# Changing an antibody Fv against a KTSC domain-containing protein

The target is a KTSC domain-containing protein from Xanthomonadaceae.

Target sequence: MAWKKVESYSFGYRHSDKKFWVYYTLENTNTTTQLFVTPTQFTALAQLFTSSQSVNYETTGGYFSTGAHTLA

Starting heavy (HC) and light (LC) variable domains, each numbered sequentially: VH: EVQLVESGGGLVQPGGSLRLSCAASGFTFSFSPAHWVRQAPGKGLEWVASIFSLIGSTSYADSVKGRFTISADTSKNTAYLQMNSLRAEDTAVYYCARTEIPLGSGSPSRFPYYLDYWGQGTLVTVSS VL: DIQMTQSPSSLSASVGDRVTITCRASQSIDDDLAWYQQKPGKAPKLLIYSASTLQSGVPSRFSGSRSGTDFTLTISSLQPEDFATYYCQQVYSKTNTFGQGTKVEIK

Backbone model:
């Protein structure tokens, strides 16, 4: 089990077949992951990715997380 | 048909600069990472740099960081390697290679950067 | 950096022989390993990816396997066109690395 920072990402939509995707890379890896998503998932992930300076991925369970945010 | 054609190699003095080009056809660098790998005469393979334009990702070997810059012009479907402050140990055949990332229709997929197609290389010689 | 130690550095074999080439990774790289074939004066060609998956168009006499951090390329029956230098590559880390190569020569 390991958390890795999402280093780069790109959201995309192909009109010819209405497919939505996210491409992302993780720190210290030589790999791109292509994730096809529903329109609802696309919107939710876009909000998650843009809501923080840092998004992390857990490689065993497949979780995206912004990590801890401490409120006053 | 997939093709990669490198150009721009030649003889250059130490401290000089050279720009290599890799023109692609049969696929687009917009959706495929591009790579430079070099091979010194009589030696093994050494990865130099990678770029994936779609996501804005670049990476470099420690031996070339700060001296070399990889870039791509997706409108010309061409990748570049700008080599500055060249040294004798940079003498090598420079290969362009790509990673295919199929735009799949159903499965989440992980694409490690295997080099599934290579150009024929361009020779760079750094000598006084 | 992850070091890939390839052995042997060269070997001589006869047509029809079973040939085994190994690479050891200095740490776990999962299955993120490729094998390439390079003939003199030519660019490398991808043979195997994901440690054991044969690239399209590669003859079935080639196979790859993993045991922990030890990876093996096997040619079940060596053919005249298989004289080449073979390289492994780990693609697990961003600073990806090749083994030093194994030259296969005919006796």
């Amino acid at each position: 089990m390991a958390w890795k920072k999402v280093e780069s990402y790109s959201f995309g939509y192909r009109h010819s077949d209405k497919k939505f995707w996210v491409y992302y890379t993780l720190e210290n890896t030589n790999t791109t992951t292509q994730l096809f998503v529903t329109p609802t998932q696309f919107t939710a992930l876009a909000q998650l990715f843009t809501s923080s300076q840092s998004v992390n991925y857990e490689t065993t369970g497949g979780y995206f997380s912004t990590g801890a945010h401490t409120l006053a | 048909e997939v093709q990669l054609v490198e150009s721009g190699g030649g003889l250059v003095q130490p401290g000089g600069s050279l720009r290599l080009s890799c023109a692609a056809s049969g696929f687009t660098f917009s959706f495929s990472p591009a790579h430079w790998v070099r091979q010194a005469p009589g030696k093994g393979l050494e990865w130099v740099a990678s770029i994936f334009s779609l996501i804005g990702s670049t990476s470099y070997a420690d031996s070339v960081k700060g001296r070399f810059t990889i870039s791509a012009d997706t409108s010309k479907n061409t990748a570049y390697l700008q080599m500055n402050s060249l040294r004798a140990e940079d003498t090598a055949v420079y290969y362009c290679a790509r990673t295919e990332i199929p735009l799949g229709s159903g499965s989440p997929s992980r694409f490690p950067y295997y080099l599934d197609y290579w150009g024929q290389g361009t020779l760079v010689t750094v000598s006084s | 950096d992850i070091q890939m130690t390839q052995s042997p550095s060269s070997l001589s074999a006869s047509v029809g022989d079973r040939v085994t080439i190994t690479c050891r990774a200095s740490q776990s790289i999962d299955d993120d390993l490729a094998w390439y074939q390079q003939k003199p004066g030519k660019a490398p060609k991808l043979l195997i990816y994901s440690a054991s998956t044969l690239q399209s168009g590669v003859p079935s006499r080639f196979s790859g396997s993993r045991s922990g951090t030890d990876f093996t390329l096997t040619i079940s029956s060596l053919q005249p066109e298989d004289f080449a230098t073979y390289y492994c590559q780990q693609v697990y880390s961003k600073t990806n690395t090749f083994g030093q190569g194994t030259k296969v020569e005919i006796k």

All structures and outcomes here are computed predictions, not laboratory measurements.

## Round 1

Does HC L54A improve, impair or maintain binding?

Result: It likely maintains binding, and the starting design remains the incumbent, the best so far. Like the leucine, HC Ala54 in CDR-H2 rests against target Tyr23. Its backbone adds a hydrogen bond to target Ser10, and HC Phe31 also reaches target Tyr23, perhaps offsetting the smaller side chain.

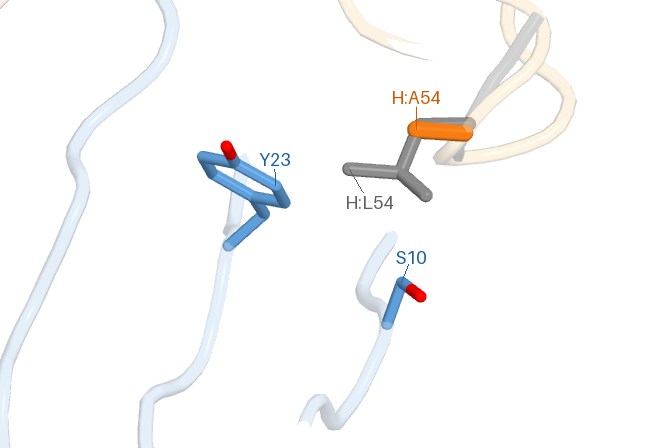
HC L54A beside target Ser10 and Tyr23, with the old side chain gray, the new one orange and target residues blue. In every panel, a dashed line is a polar contact in that particular model; the text counts only contacts that most of the models share.

## Round 2

Does HC Y113L improve binding, or is it a liability?

Result: It is a severe predicted liability, so the incumbent stays. HC Tyr113 in CDR-H3 lies across target Asn30, Thr31 and Thr32, pairing backbones with Asn30 and hydrogen-bonding to Thr32. The leucine variant cannot be placed reliably, which suggests that a branched aliphatic group is a poor substitute for this ring.

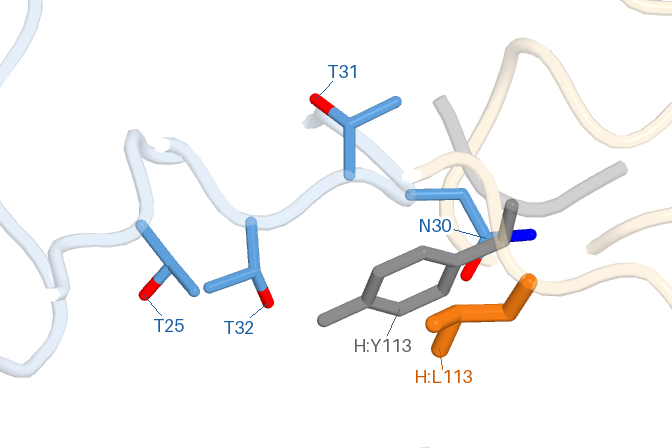
HC Y113L with target Thr25, Asn30, Thr31 and Thr32.

## Round 3

Might HC L54I with LC K94W make this a weaker binder?

Result: Yes, a far weaker one in the prediction, and neither change is kept. LC Lys94 in CDR-L3 forms a salt bridge with target Glu7 and a backbone hydrogen bond with target Asn28. Tryptophan cannot supply the charge, but with two changes and no trustworthy structure, the cause stays open.

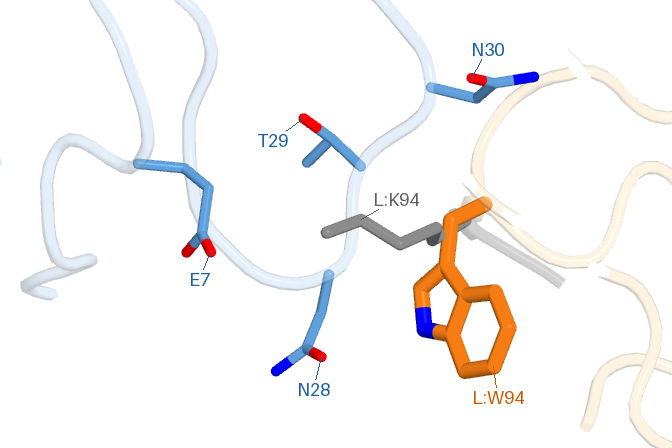
LC K94W with target Glu7, Asn28, Thr29 and Asn30.

## Round 4

What's the binding verdict on HC L103F, HC R110E and LC N96S?

Result: Unfavorable, with weaker predicted binding, so the incumbent holds. In CDR-H3, HC Phe103 exchanges leucine's contact with target Tyr23 for target Arg14, Lys19, Trp21 and Phe36. However, HC Glu110 only grazes target Thr31, and LC Ser96 only grazes target Asn30, where their predecessors pack. Those losses may outweigh the ring's new contacts.

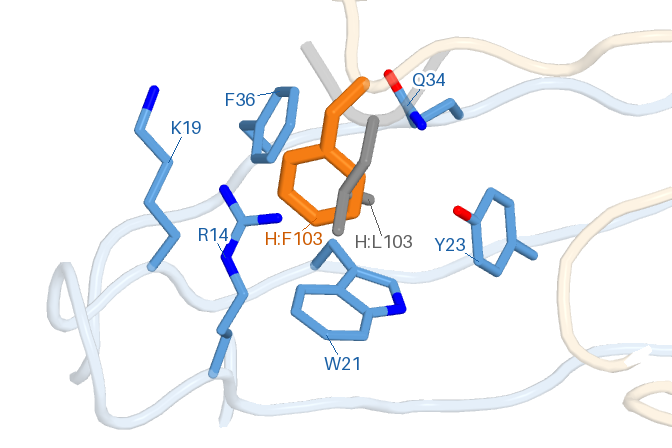
HC L103F with target Arg14, Lys19, Trp21, Tyr23 and Phe36.

## Round 5

Would you expect HC L103T with LC K94Q to improve, impair or maintain binding?

Result: The pair likely maintains binding and is not adopted. LC Gln94 replaces the salt bridge to target Glu7 with a hydrogen bond and keeps the backbone bond to target Asn28, so the charge appears dispensable. HC Thr103 hardly reaches target Tyr23, and HC Pro102 and Phe111 lose contacts with target Gln34, at no evident net cost.

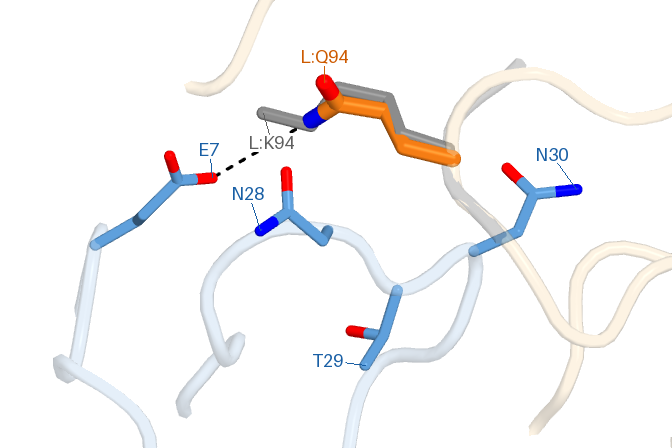
LC K94Q with target Glu7, Asn28 and Thr29.

## Round 6

Does HC I55L with HC L103F improve binding, or is the pair a liability?

Result: It improves predicted binding, and both changes enter the incumbent. In CDR-H2, HC Leu55 keeps target Tyr9 and Ser10 while trading Ser8 and Thr25 for Tyr23. HC Phe103 leaves target Tyr23 for Arg14, Trp21, Gln34 and Phe36, whose aromatic and cationic groups plausibly suit a ring. HC Ser107 also gains a hydrogen bond to the backbone of target Phe36. Neither change can take sole credit.

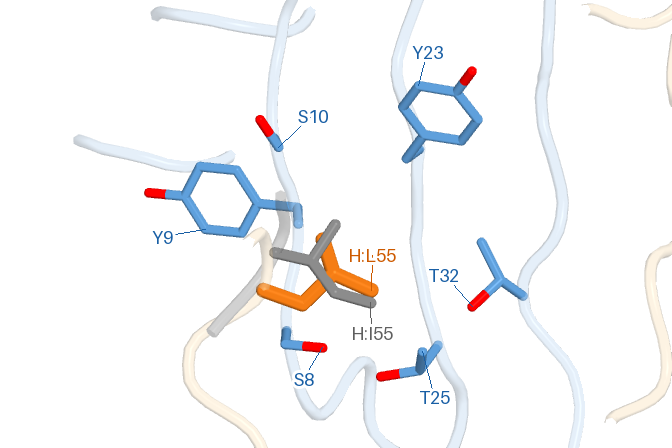
HC I55L with target Ser8, Tyr9, Ser10, Tyr23 and Thr25.

## Round 7

Could you tell whether HC S107T, F111Y and Y113F make this a weaker binder?

Result: They are predicted to weaken it, and are dropped. HC Phe113 retains tyrosine's packing but, lacking the hydroxyl, loses the hydrogen bond to target Thr32. HC Thr107 loses its bond to target Phe36, as does LC Lys94 to target Asn28. New packing, including HC Tyr111 against target Thr32, apparently cannot compensate.

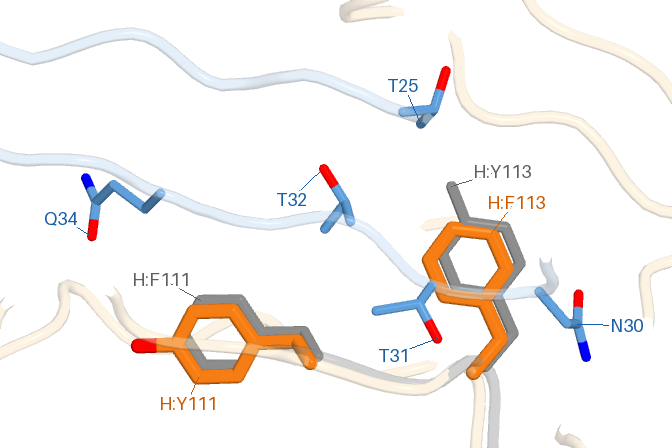
HC Y113F and F111Y with target Asn30, Thr31, Thr32 and Gln34.

## Round 8

What's the binding verdict on LC S93P?

Result: Strongly unfavorable, with much weaker computed binding; the incumbent stands. LC Ser93 only skims the target loop from Asn28 to Asn30. Proline gains a backbone hydrogen bond to target Asn30, but neighboring LC Lys94 loses its backbone bond to target Asn28. Proline's restricted geometry may bend CDR-L3 away from that pairing.

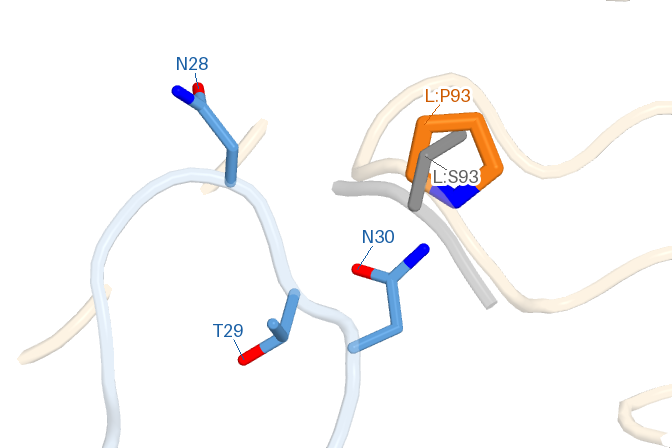
LC S93P with target Asn28, Thr29 and Asn30.

## Round 9

Do HC F52T and P112I together improve, impair or maintain binding?

Result: They likely impair it, and neither carries forward. HC Ile112 touches target Thr31 as proline does, but HC Thr52 loses the ring's contact with target Thr32. Nearby, HC Leu54 lets go of target Ser10 and Tyr23. A loosened CDR-H2 could explain the decline, though removing the proline may also matter.

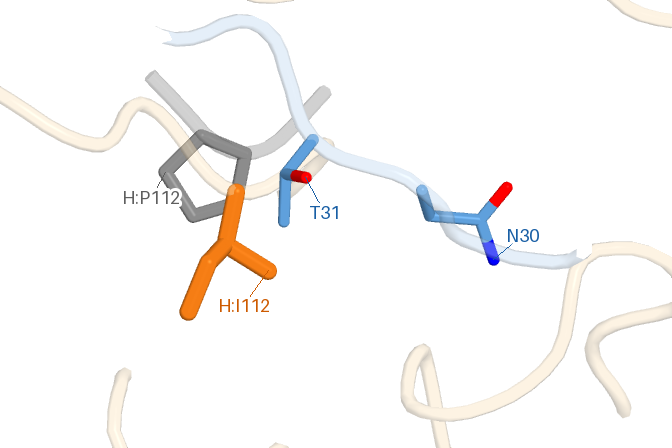
HC P112I with target Asn30 and Thr31.

## Round 10

Does HC L54V with HC Y113K improve binding, or is the pair a liability?

Result: It is a major liability in the model, leaving the incumbent in place. The changes replace a leucine lying against target Ser10 and Tyr23 and the tyrosine covering target Asn30 to Thr32. No dependable structure emerges. Given round 2, losing the ring is the likelier cause, although valine may contribute.

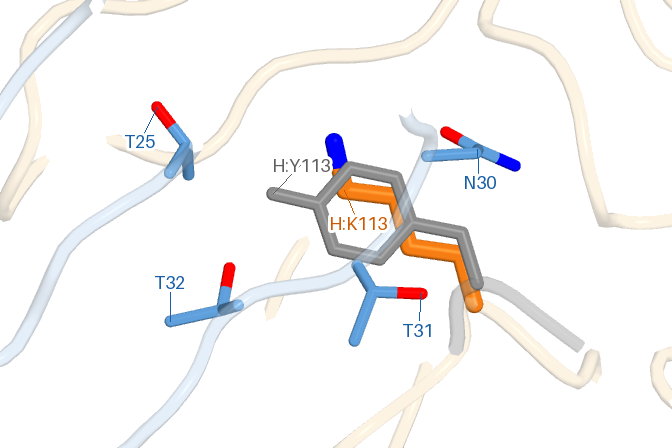
HC Y113K with target Thr25, Asn30, Thr31 and Thr32.

## Round 11

Might HC L54I, HC L55T and LC N96G make this a weaker binder?

Result: Yes, it is predicted to be much weaker, and all three are discarded. HC Ile54 and Thr55 gain hydrogen bonds to target Ser10 and Ser8 respectively, while LC position 96 stays marginal to target Asn30. These local contacts do not explain the drop. One clue is that LC Lys94 again loses its backbone bond to target Asn28.

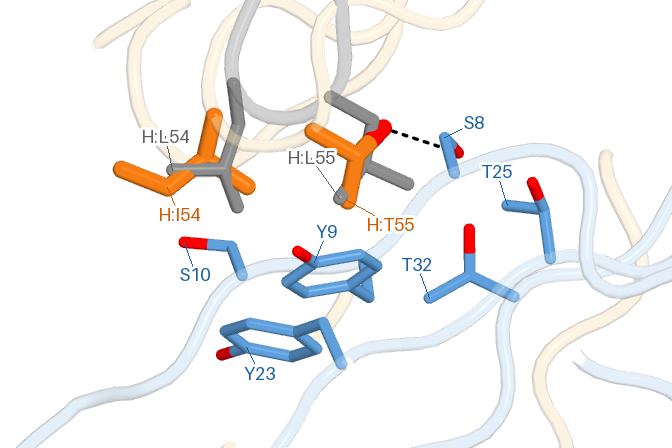
HC L55T and L54I with target Ser8, Tyr9, Ser10 and Tyr23.

## Round 12

What's the binding verdict on HC P108E?

Result: Favorable, with stronger predicted binding, so the change joins the incumbent. HC Pro108 merely brushes the target strand from Thr33 to Leu35, whereas glutamate packs against Thr33 and Leu35 without forming a salt bridge. HC Ser107 swaps its earlier contacts with target Phe36 for a backbone-to-backbone hydrogen bond. Removing proline may let CDR-H3 pair farther along the strand.

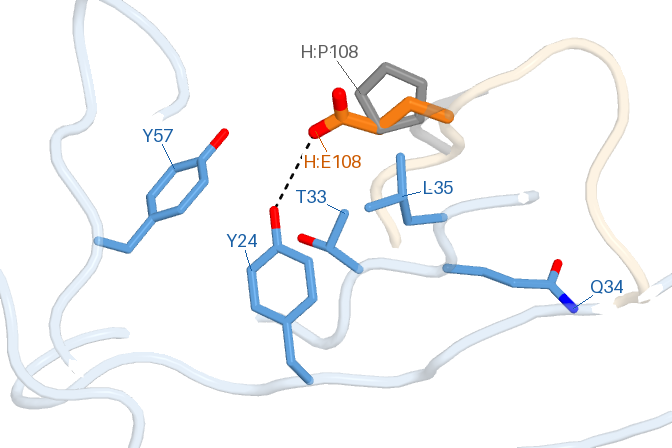
HC P108E with target Thr33, Gln34 and Leu35.

## Round 13

Would you expect HC G106D with HC Y113W to improve, impair or maintain binding?

Result: The pair likely impairs it, and the incumbent remains. HC Trp113 preserves the hydrogen bonds to target Asn30 and Thr32 but no longer packs against Thr32. HC Asp106, like glycine, scarcely meets target Phe36. Either a poorer ring fit or the loss of glycine's flexibility could be responsible.

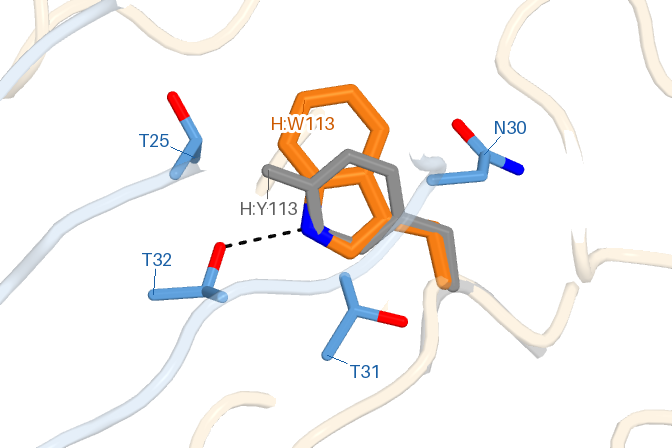
HC Y113W with target Thr25, Asn30, Thr31 and Thr32.

## Round 14

Does HC P112Q improve binding, or is it a liability?

Result: It is a large predicted liability and is rejected. Glutamine packs against target Thr31, which the incumbent's proline touches only lightly. Yet HC Tyr113 loses its backbone bond to target Asn30, and LC Lys94 its packing against target Asn28. Proline probably holds its neighbor in position, and new bonds from LC Val91 and Ser93 to target Asn30 seem no replacement.

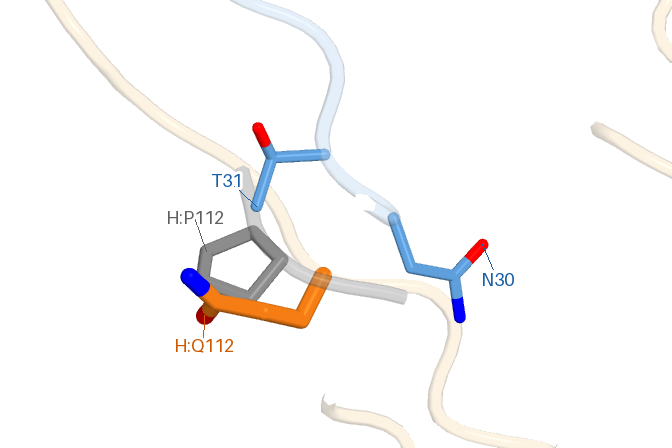
HC P112Q with target Asn30 and Thr31.

## Round 15

Could you tell whether HC L54F, HC L115S and LC S93L make this a weaker binder?

Result: Not weaker; it is predicted to be stronger, and becomes the incumbent. HC Phe54 keeps leucine's partners, target Ser10 and Tyr23, while HC Leu55 shifts from target Ser10 to Ser8. HC position 115 still has no stable target contact, and LC Leu93 only skims the target loop, as serine does. Aromatic packing against target Tyr23 might help, but the contacts do not settle which change matters.

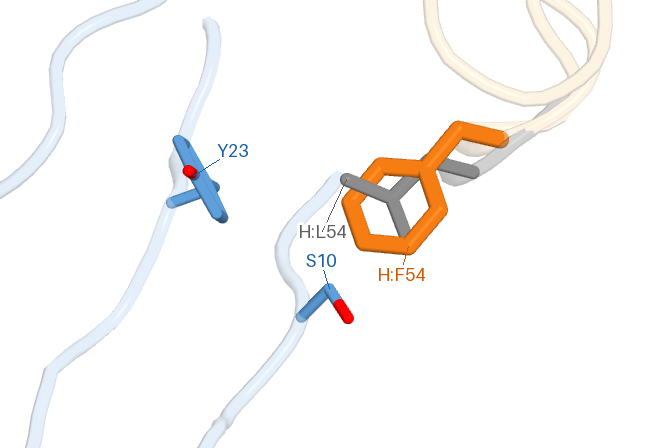
HC L54F with target Ser10 and Tyr23.

## What this target wants

The best design carries HC L54F, I55L, L103F, P108E and L115S with LC S93L. It is predicted to bind far better than the start, through a confidently modelled interface.

Final sequences: VH: EVQLVESGGGLVQPGGSLRLSCAASGFTFSFSPAHWVRQAPGKGLEWVASIFSFLGSTSYADSVKGRFTISADTSKNTAYLQMNSLRAEDTAVYYCARTEIPFGSGSESRFPYYSDYWGQGTLVTVSS VL: DIQMTQSPSSLSASVGDRVTITCRASQSIDDDLAWYQQKPGKAPKLLIYSASTLQSGVPSRFSGSRSGTDFTLTISSLQPEDFATYYCQQVYLKTNTFGQGTKVEIK

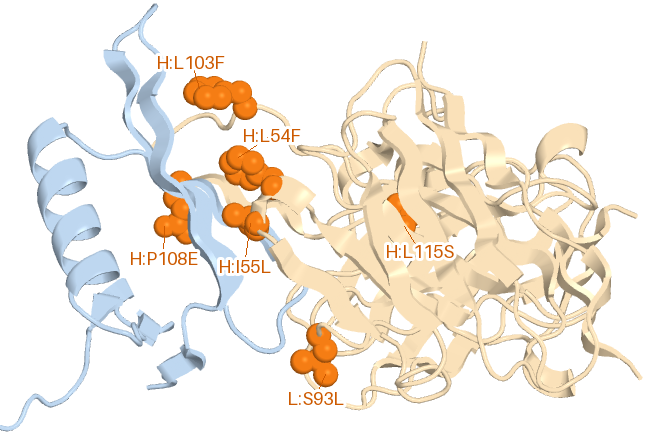
The final complex, with the target pale blue, the binder pale orange and the changed side chains as orange spheres.

The predictions favor a CDR-H3 that runs along the target's backbone, with HC Ser107, Ser109, Phe111 and Tyr113 bonding to target Phe36, Gln34, Thr32 and Asn30 respectively. They prefer tyrosine at HC 113, proline at HC 112 and glutamate over proline at HC 108.

On evidence from combined changes, they also favor phenylalanines at HC 52, 54 and 103, leucine at HC 55, arginine at HC 110, and a long hydrogen-bond donor, lysine or glutamine, at LC 94 facing target Glu7.

They disfavor replacing HC Tyr113, especially with a nonaromatic residue, and placing proline at LC 93. Designs that lose the backbone bond between LC Lys94 and target Asn28 consistently fare worse in the model, even when they gain contacts elsewhere.